Side-chain changes in a minibinder against a biotin carboxyl carrier protein

The target is the biotin carboxyl carrier protein subunit of acetyl-CoA carboxylase from the Terrabacteria group, or possibly one domain of it. The site combines a largely hydrophobic face of its N-terminal strands with loops and strands near its C-terminus.

Target sequence: MRRYTIEINGQPHVIDVTELTADTFQVTVGGQQVQVRLADHDDLAGAVIAPHIEPPLAPGRAAPGLSPVTVPASPPPAPAAPRGAGPRMTAPMPGVILAVTTRVGADVKRGEELLVLEAMKMKNSLQAPRDGRVAEICVAEKQQVKYGDPLIRFEEG

Starting minibinder, 92 residues: SGYKKIWKRVKKFFKKNKDKLKDYLPPEEMRLALAAMLAILELELPEGFEDIDEDQIFGNLQKNEDGDLVFMMQIFDDDGNQLFFFMLVIPQ

The predicted pose of the binder on its target:
Amino acid sequence: MRRYTIEINGQPHVIDVTELTADTFQVTVGGQQVQVRLADHDDLAGAVIAPHIEPPLAPGRAAPGLSPVTVPASPPPAPAAPRGAGPRMTAPMPGVILAVTTRVGADVKRGEELLVLEAMKMKNSLQAPRDGRVAEICVAEKQQVKYGDPLIRFEEG
Amino acid sequence: SGYKKIWKRVKKFFKKNKDKLKDYLPPEEMRLALAAMLAILELELPEGFEDIDEDQIFGNLQKNEDGDLVFMMQIFDDDGNQLFFFMLVIPQ
Repeated sequence: MRRYTIEINGQPHVIDVTELTADTFQVTVGGQQVQVRLADHDDLAGAVIAPHIEPPLAPGRAAPGLSPVTVPASPPPAPAAPRGAGPRMTAPMPGVILAVTTRVGADVKRGEELLVLEAMKMKNSLQAPRDGRVAEICVAEKQQVKYGDPLIRFEEG
Repeated sequence: SGYKKIWKRVKKFFKKNKDKLKDYLPPEEMRLALAAMLAILELELPEGFEDIDEDQIFGNLQKNEDGDLVFMMQIFDDDGNQLFFFMLVIPQ
């Protein structure tokens, strides 16, 4: 059994993974269990999900210390109305802005580094999610940010 | 569901970085991490991902200051808003 801690949309989760066979694994997330298969003959490029999902409430399984991770499929509340028109990049996690590598009026391409965020003891290159032009830079170097804080606003297409 | 496109992107990312990963991640550890990611995509992926293109999915794999391997994945809509964020820390 291997335990991972992961963050999904700003929410921490604990995942336990147990190898059942050479190519099948049981994964537990928040009391739910999923059985997955990674076929060896496919060399990662051909890994196959076995559609075998077991109910999470097997008898005798009290999940002490595990939080329910069933995220209700509640619609997210509408994001706070953006200041100014146009799509924007938001902080994927809390951290500190180390560098702003773009400027207002710059034409940027998808995948181009726009900011560097220090989070989780590493430098995270935050990249343009699509082609566009920078309309506003909402943050400065050394500024602390929280999940969801606006970082860069782009011009409407 | 749209997890097949995302899973294809995750596999492509790990295949592209295979040589770097050999120095940090034994194959058995990688299979456990991939199983975790696959399960999460099956369980936690919100609705509306059926039409997500491969170019709306960003993956990043790097080593933090503690030496742990950190994988991050972001999915954006056509307007550049983040629809999904996933981060996995793989201890060394």

Helix 2 of the binder lies across target Y4, F25, V27 and V29, and strand 3 pairs with the target backbone at E7 and N9. Strands 1 and 2 and the loop between them meet the target around K121, M122 and P129. All structures and binding effects described here are computed rather than measured. Each mutant is made from and compared with the current lead, initially the starting design.

In this binder, K8R is predicted to leave binding about the same. Position 8, in helix 1, makes no steady target contact as lysine or arginine, and the positive charge is conserved. The starting design remains the current lead.

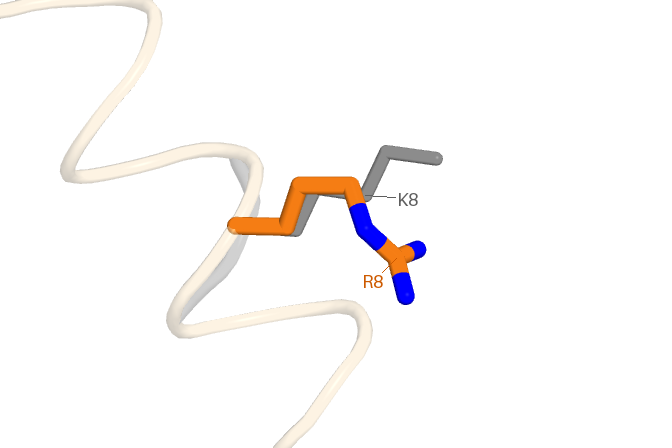
Close-up of K8R, with the old side chain gray and the new one orange; target residues, blue in these views, are too distant to be drawn here. Each close-up shows one of several predicted models, with close polar atoms joined by dashes; a bond that most other predictions lack is treated as absent in the text.

The binder bearing A35G and D78W is expected to engage the target about as tightly as the current lead, and is not kept. In helix 2, A35 rests against target F25, whereas glycine only grazes that area. Loop residue 78 loses its backbone hydrogen bond to target R130, which the tryptophan merely brushes, and the binder shifts. These losses carry no evident net cost.

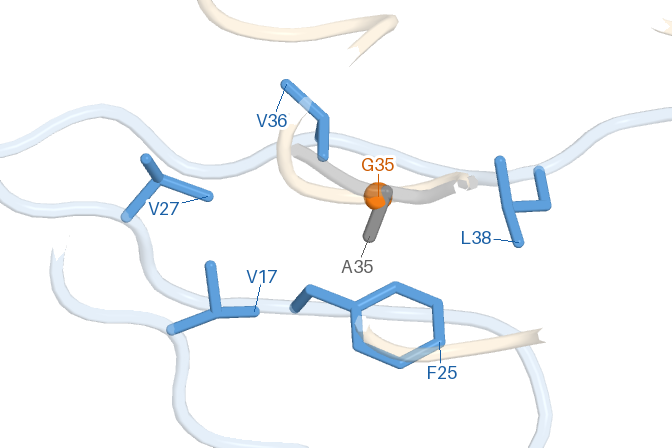
A35G beside target V17, F25, V27, V36 and L38.

In the computational screen, R31L with A36Y is predicted to weaken binding greatly. Both sit in helix 2. R31 ordinarily forms a salt bridge with target D40, hydrogen-bonds to the backbone of target A22 and lies against target F25 and L38, while A36 touches target Y4. The mutant cannot be placed reliably and is dropped. Leucine cannot make those polar bonds and tyrosine may be too large, so either could be responsible.

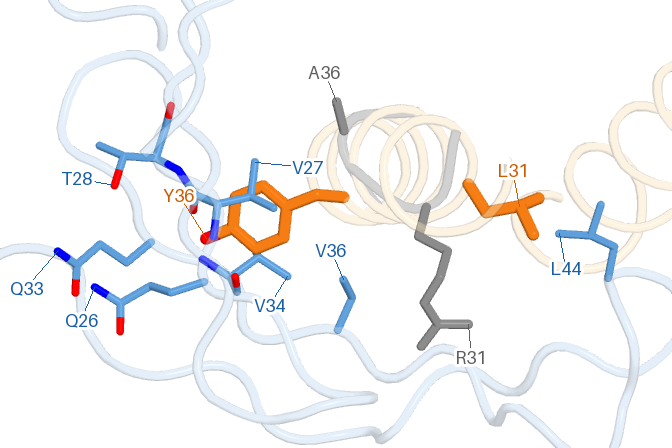
R31L and A36Y laid onto the earlier design's pose, with target Q26, V27, T28, Q33, V34, V36 and L44.

The takeaway for E65R is that modelled binding holds steady. In the loop after strand 1, arginine replaces a like-charge approach to target E118 with a salt bridge and retains the backbone hydrogen bond to target K121. Water may screen these charges enough that the better pairing yields little. The change is not adopted.

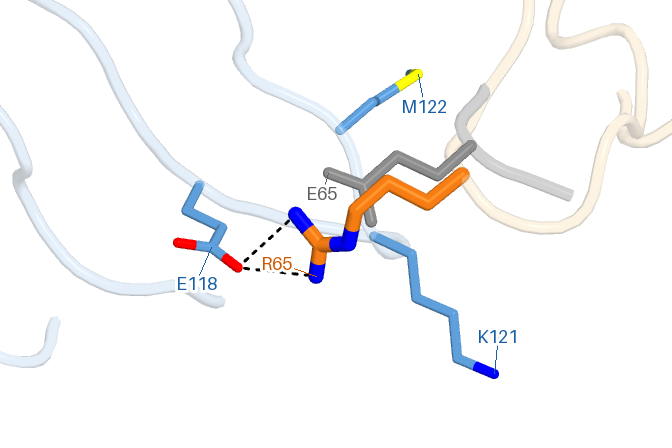
E65R with target E118, K121 and M122.

In this binder, N64E reduces predicted binding. The strand 1 asparagine lies against target M122, but the glutamate mutant has no dependable placement, so its contacts are unknown. The added length or charge may fit poorly here, and N64 is retained.

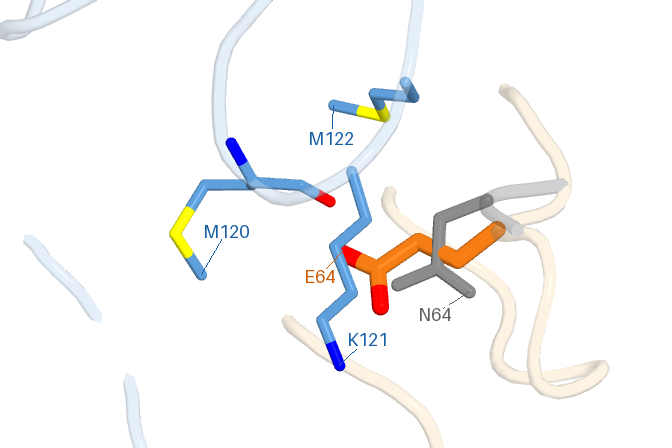
N64E laid onto the earlier design's pose, with target M120, K121 and M122.

The binder bearing K8R and M87L is predicted to engage the target more tightly than the current lead does. R8 still has no steady partner. In strand 3, L87 keeps the backbone pairing with target E7 and contact with target E7 and M120, but loses target M93. Binder I40 and E44 also reach target H13. Because K8R alone is neutral, M87L is the likely contributor, perhaps because the less flexible leucine settles more readily. This mutant becomes the current lead.

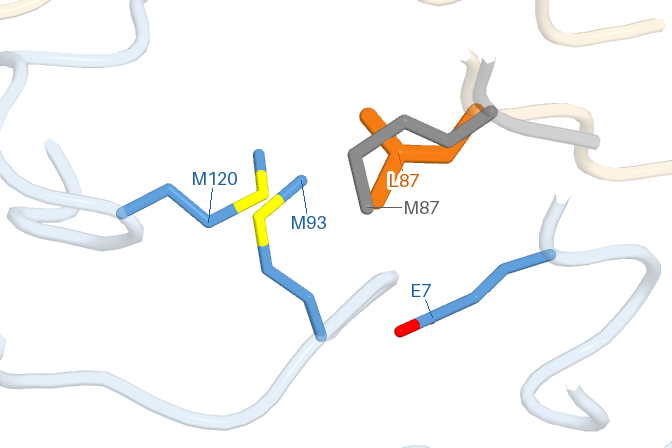
M87L with target E7, M93 and M120.

The screen predicts that K4F with R31V weakens binding. Position 4, in helix 1, has no steady contact in either form. V31 touches target F25 and H41 but gives up the hydrogen bond to target A22, and the binder's I40 and E44 lose target H13. Removing the arginine is a plausible cause, although the changes are not separated. Neither is kept.

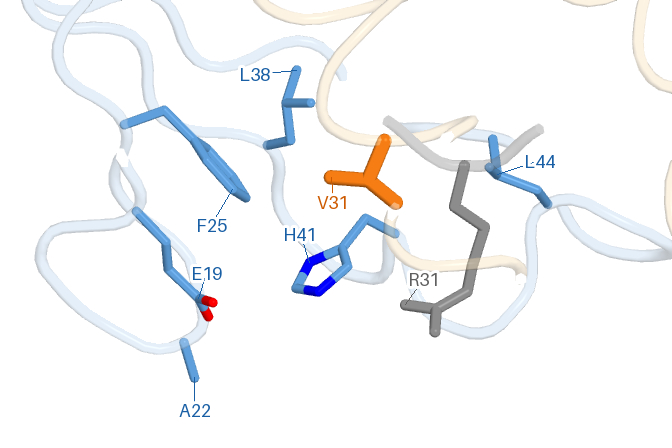
R31V with target E19, A22, F25, L38, H41 and L44.

For E42A with L88I, the takeaway is that predicted binding improves. In helix 2, E42 has no steady contact in the current lead, and alanine just grazes target I49. In strand 3, isoleucine meets target Y4 and I6 as leucine does. Binder A36, L38 and P91 gain contacts with target I15, I49 and Y4, respectively. Alanine suits helices and β-branched isoleucine suits strands, so either may steady the binding face. Both pass into the current lead.

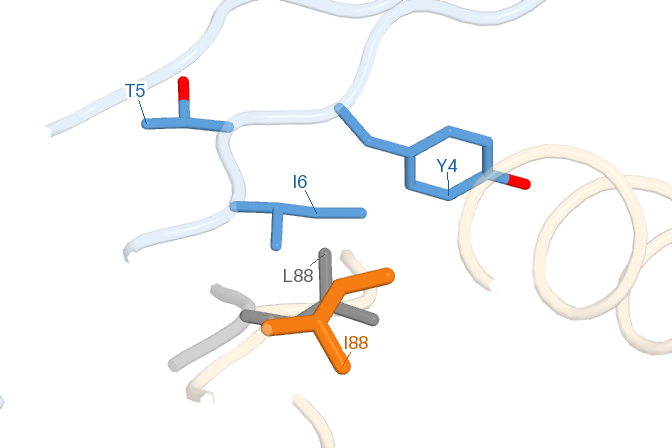
L88I with target Y4, T5 and I6.

In this binder, A35V with I88M does not appreciably alter computed binding. V35 extends the contact with target F25 to target V17, V36 and L38, while the binder's own L38 loses target V36. M88 keeps target Y4 and I6. The packing seems to be redistributed without net benefit, and the current lead stands.

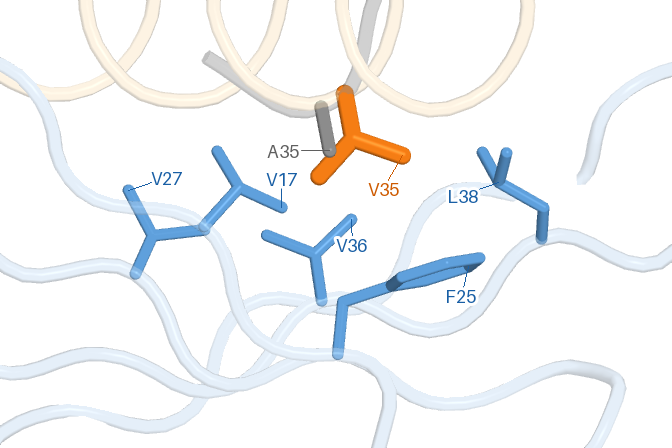
A35V among target V17, F25, V27, V36 and L38.

The binder bearing K11R and L43M is modelled to hold the target about as tightly as the current lead does. In helix 1, R11 rests on target L44, which lysine only brushes. In helix 2, M43 retains target V29 and V34 and adds target Q32. Each change preserves the character of its side chain, which may explain the tolerance. Neither is carried forward.

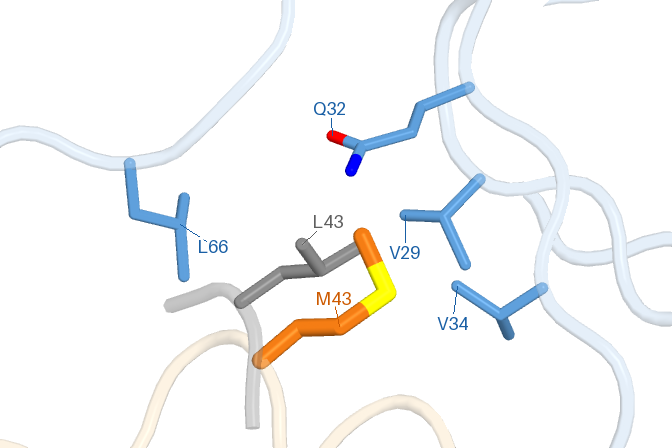
L43M with target V29, Q32, V34 and L66.

In the screen, A36I with A39G is predicted to weaken binding sharply. Both lie in helix 2. I36 adds target V17 to the alanine's contacts with target Y4 and I15, while G39 keeps only a glancing contact with target V27. Binder A33 loses both its backbone hydrogen bond and its packing with target Y4. Extra bulk at 36 may lift the helix, and glycine may loosen it. Both alanines stay.

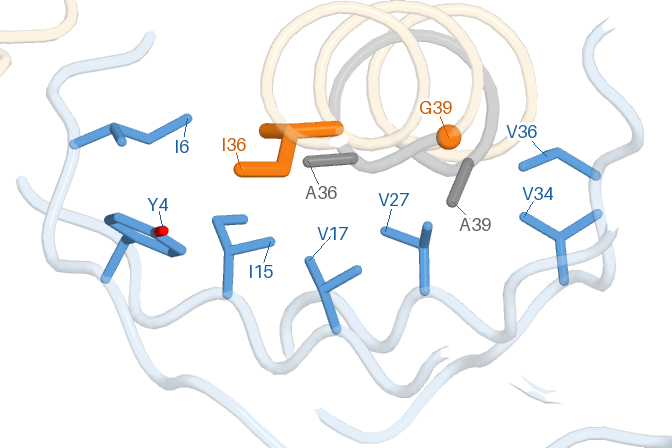
A36I and A39G with target Y4, I6, I15, V17, V27, V34 and V36.

The takeaway for R31V with L32D is that modelled binding deteriorates. V31 touches target F25 and H41, as arginine does in the current lead. Its helix 2 neighbour D32 gains a salt bridge to target R2 and a hydrogen bond to target Y4, but loses the leucine's contact with target F25. The binder shifts, breaking the bonds from its E29 to target R2 and its A33 to target Y4. Aspartate may compete for these partners while bringing charge onto a hydrophobic patch, though R31V could also contribute. The mutant is discarded.

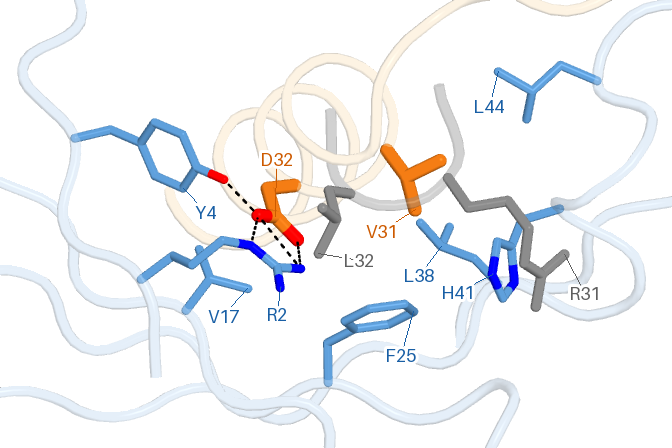
L32D and R31V with target R2, Y4, V17, F25, L38, H41 and L44.

In this binder, F49L is expected to make little difference to binding. Neither side chain at this loop position contacts the target steadily. The binder moves and its L38 loses target I49, apparently without penalty. F49 is retained.

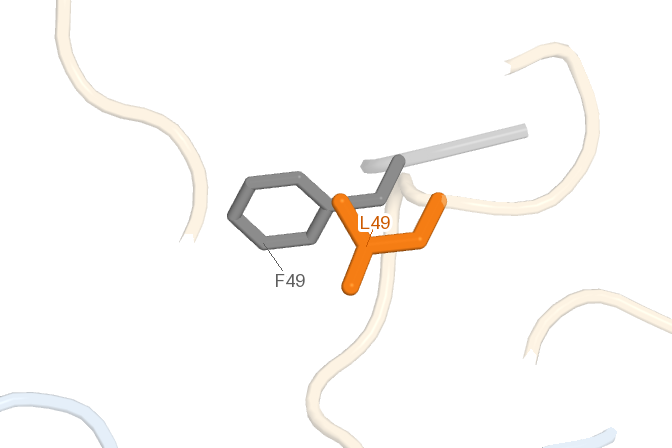
F49L, with no target residue near enough to be drawn.

The binder bearing E44I is predicted to engage the target about as tightly as the current lead does. This helix 2 position keeps target H13 and adds target I8, while binder F58 gains target G111 and Q127. Isoleucine suits a nonpolar neighbour, but the added contacts bring no clear advantage, and the change is left behind.

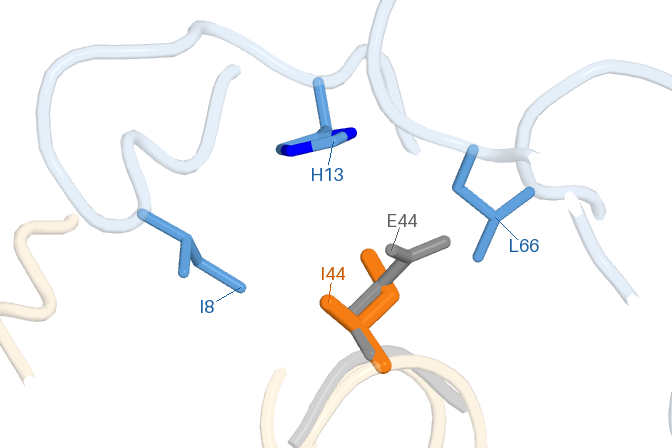
E44I with target I8, H13 and L66.

The screen predicts that A35M with G48W weakens binding greatly. M35 reaches beyond target F25 to target V36 and L38, and binder E44 loses target H13. Loop position 48 has no steady contact before or after. The contacts do not explain so large a loss; methionine may crowd the interface, or the loop may need the flexibility of glycine. Neither change is kept.

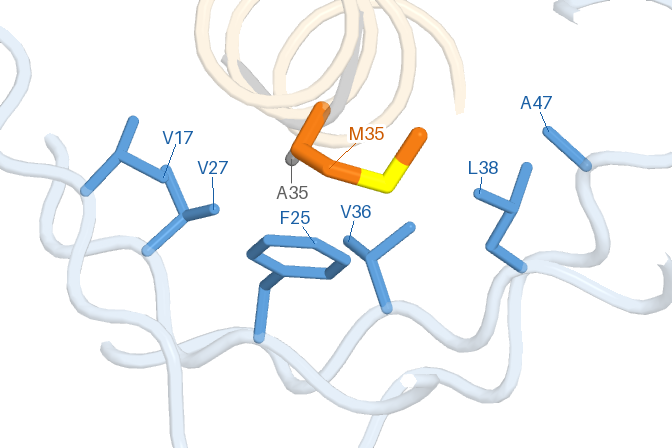
A35M with target V17, F25, V27, V36, L38 and A47.

For N64D with L87F, the takeaway is that computed binding holds steady. D64 stays against target K121 and M122 but lacks the amide that donates a hydrogen bond to the backbone of target M120. F87 preserves the strand pairing and exchanges packing with target M93 for target E7. Tolerance of aspartate suggests that charge alone does not explain N64E, although F87 could mask a cost. The current lead is unchanged.

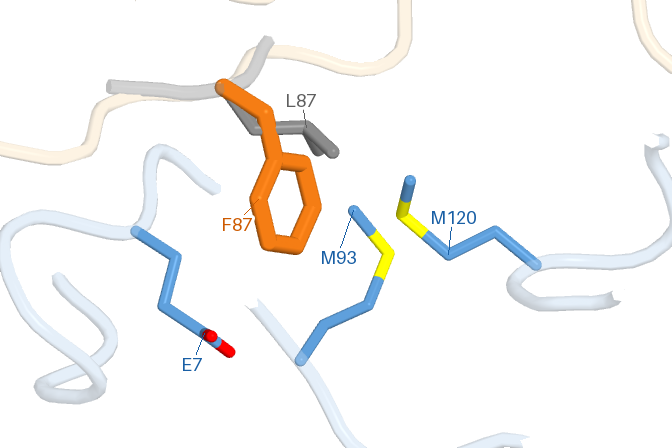
L87F with target E7, M93 and M120.

In this binder, L32A leaves predicted binding much as it is. Alanine keeps target R2 and Y4 but no longer reaches target V17 and F25, while binder E29 gains a backbone hydrogen bond to target Y4. The bulk of leucine thus seems dispensable, and any harm from L32D more likely reflects its charge. L32 stays.

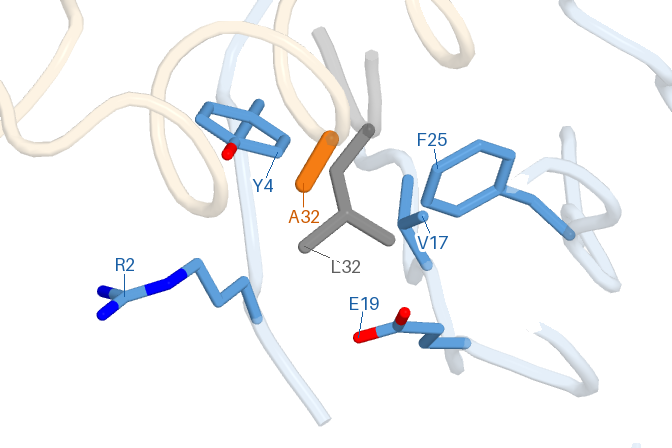
L32A with target R2, Y4, V17, E19 and F25.

The binder bearing G59M is predicted to engage the target more tightly than the current lead does. Position 59, in strand 1, has no steady target contact in either form. Nearby, binder D55 settles against target R110 and binder F58 gains target G111 and Q127, while helix 2 loses contacts with target H13 and I15. The effect is probably indirect, with replacement of a flexible glycine firming up the strand that presents F58. The change is kept.

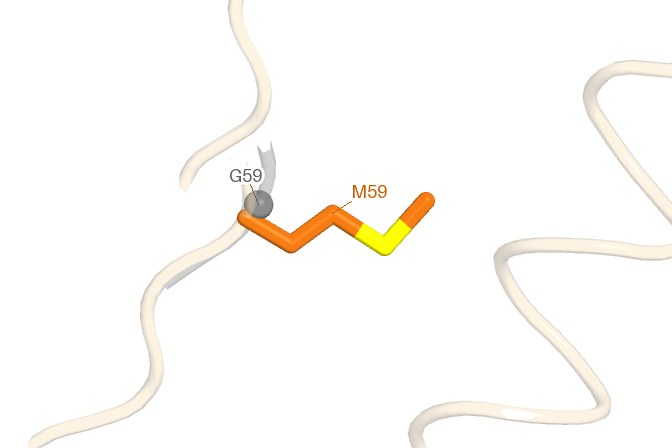
G59M, with no target residue near enough to be drawn.

The best design overall carries K8R, E42A, G59M, M87L and L88I. It is predicted to bind far better than the starting design, and its interface is modelled with confidence.

Final sequence: SGYKKIWRRVKKFFKKNKDKLKDYLPPEEMRLALAAMLAILALELPEGFEDIDEDQIFMNLQKNEDGDLVFMMQIFDDDGNQLFFFLIVIPQ

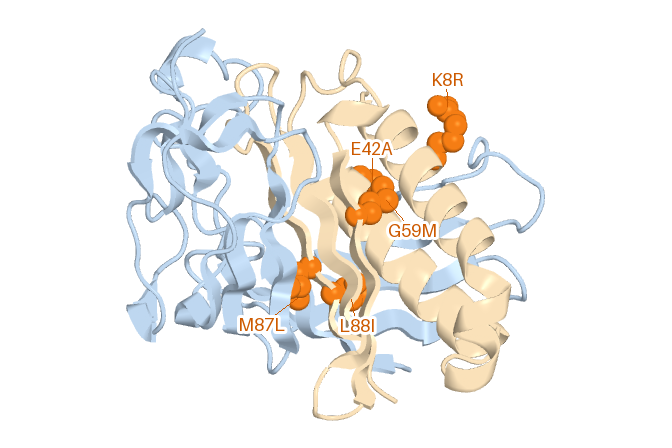
The whole final complex, with the target pale blue, the binder pale orange and the side chains that differ from the start as orange spheres.

For this target, the predictions favor a largely nonpolar helix fitted closely to the N-terminal strands. Binder alanines 33, 35, 36 and 39 cover target Y4, F25 and V27, flanked by larger hydrophobic side chains at binder positions 38, 40 and 43. Binder position 32 accepts leucine or alanine, and binder E29 and R31 complement target R2 and D40. Strand 3 pairs with the backbone of target T5, E7 and N9, with leucine at 87 favored over methionine, and isoleucine at 88 favored together with alanine at 42. On the C-terminal part of the site, aromatic binder F58 lies against target R110 and P129, apparently helped by methionine at 59. The amides of binder Q62 and N64 bond to the target backbone, and binder D66 pairs with target K121.

The predictions disfavor glutamate at binder position 64. They also argue against losing R31, enlarging A36, or introducing aspartate at 32, methionine at 35, glycine at 39 or tryptophan at 48, although each of these appears only alongside another change. Extra contacts or a new salt bridge do not by themselves ensure better predicted binding; the gains come with modest changes that plausibly steady the interface already present.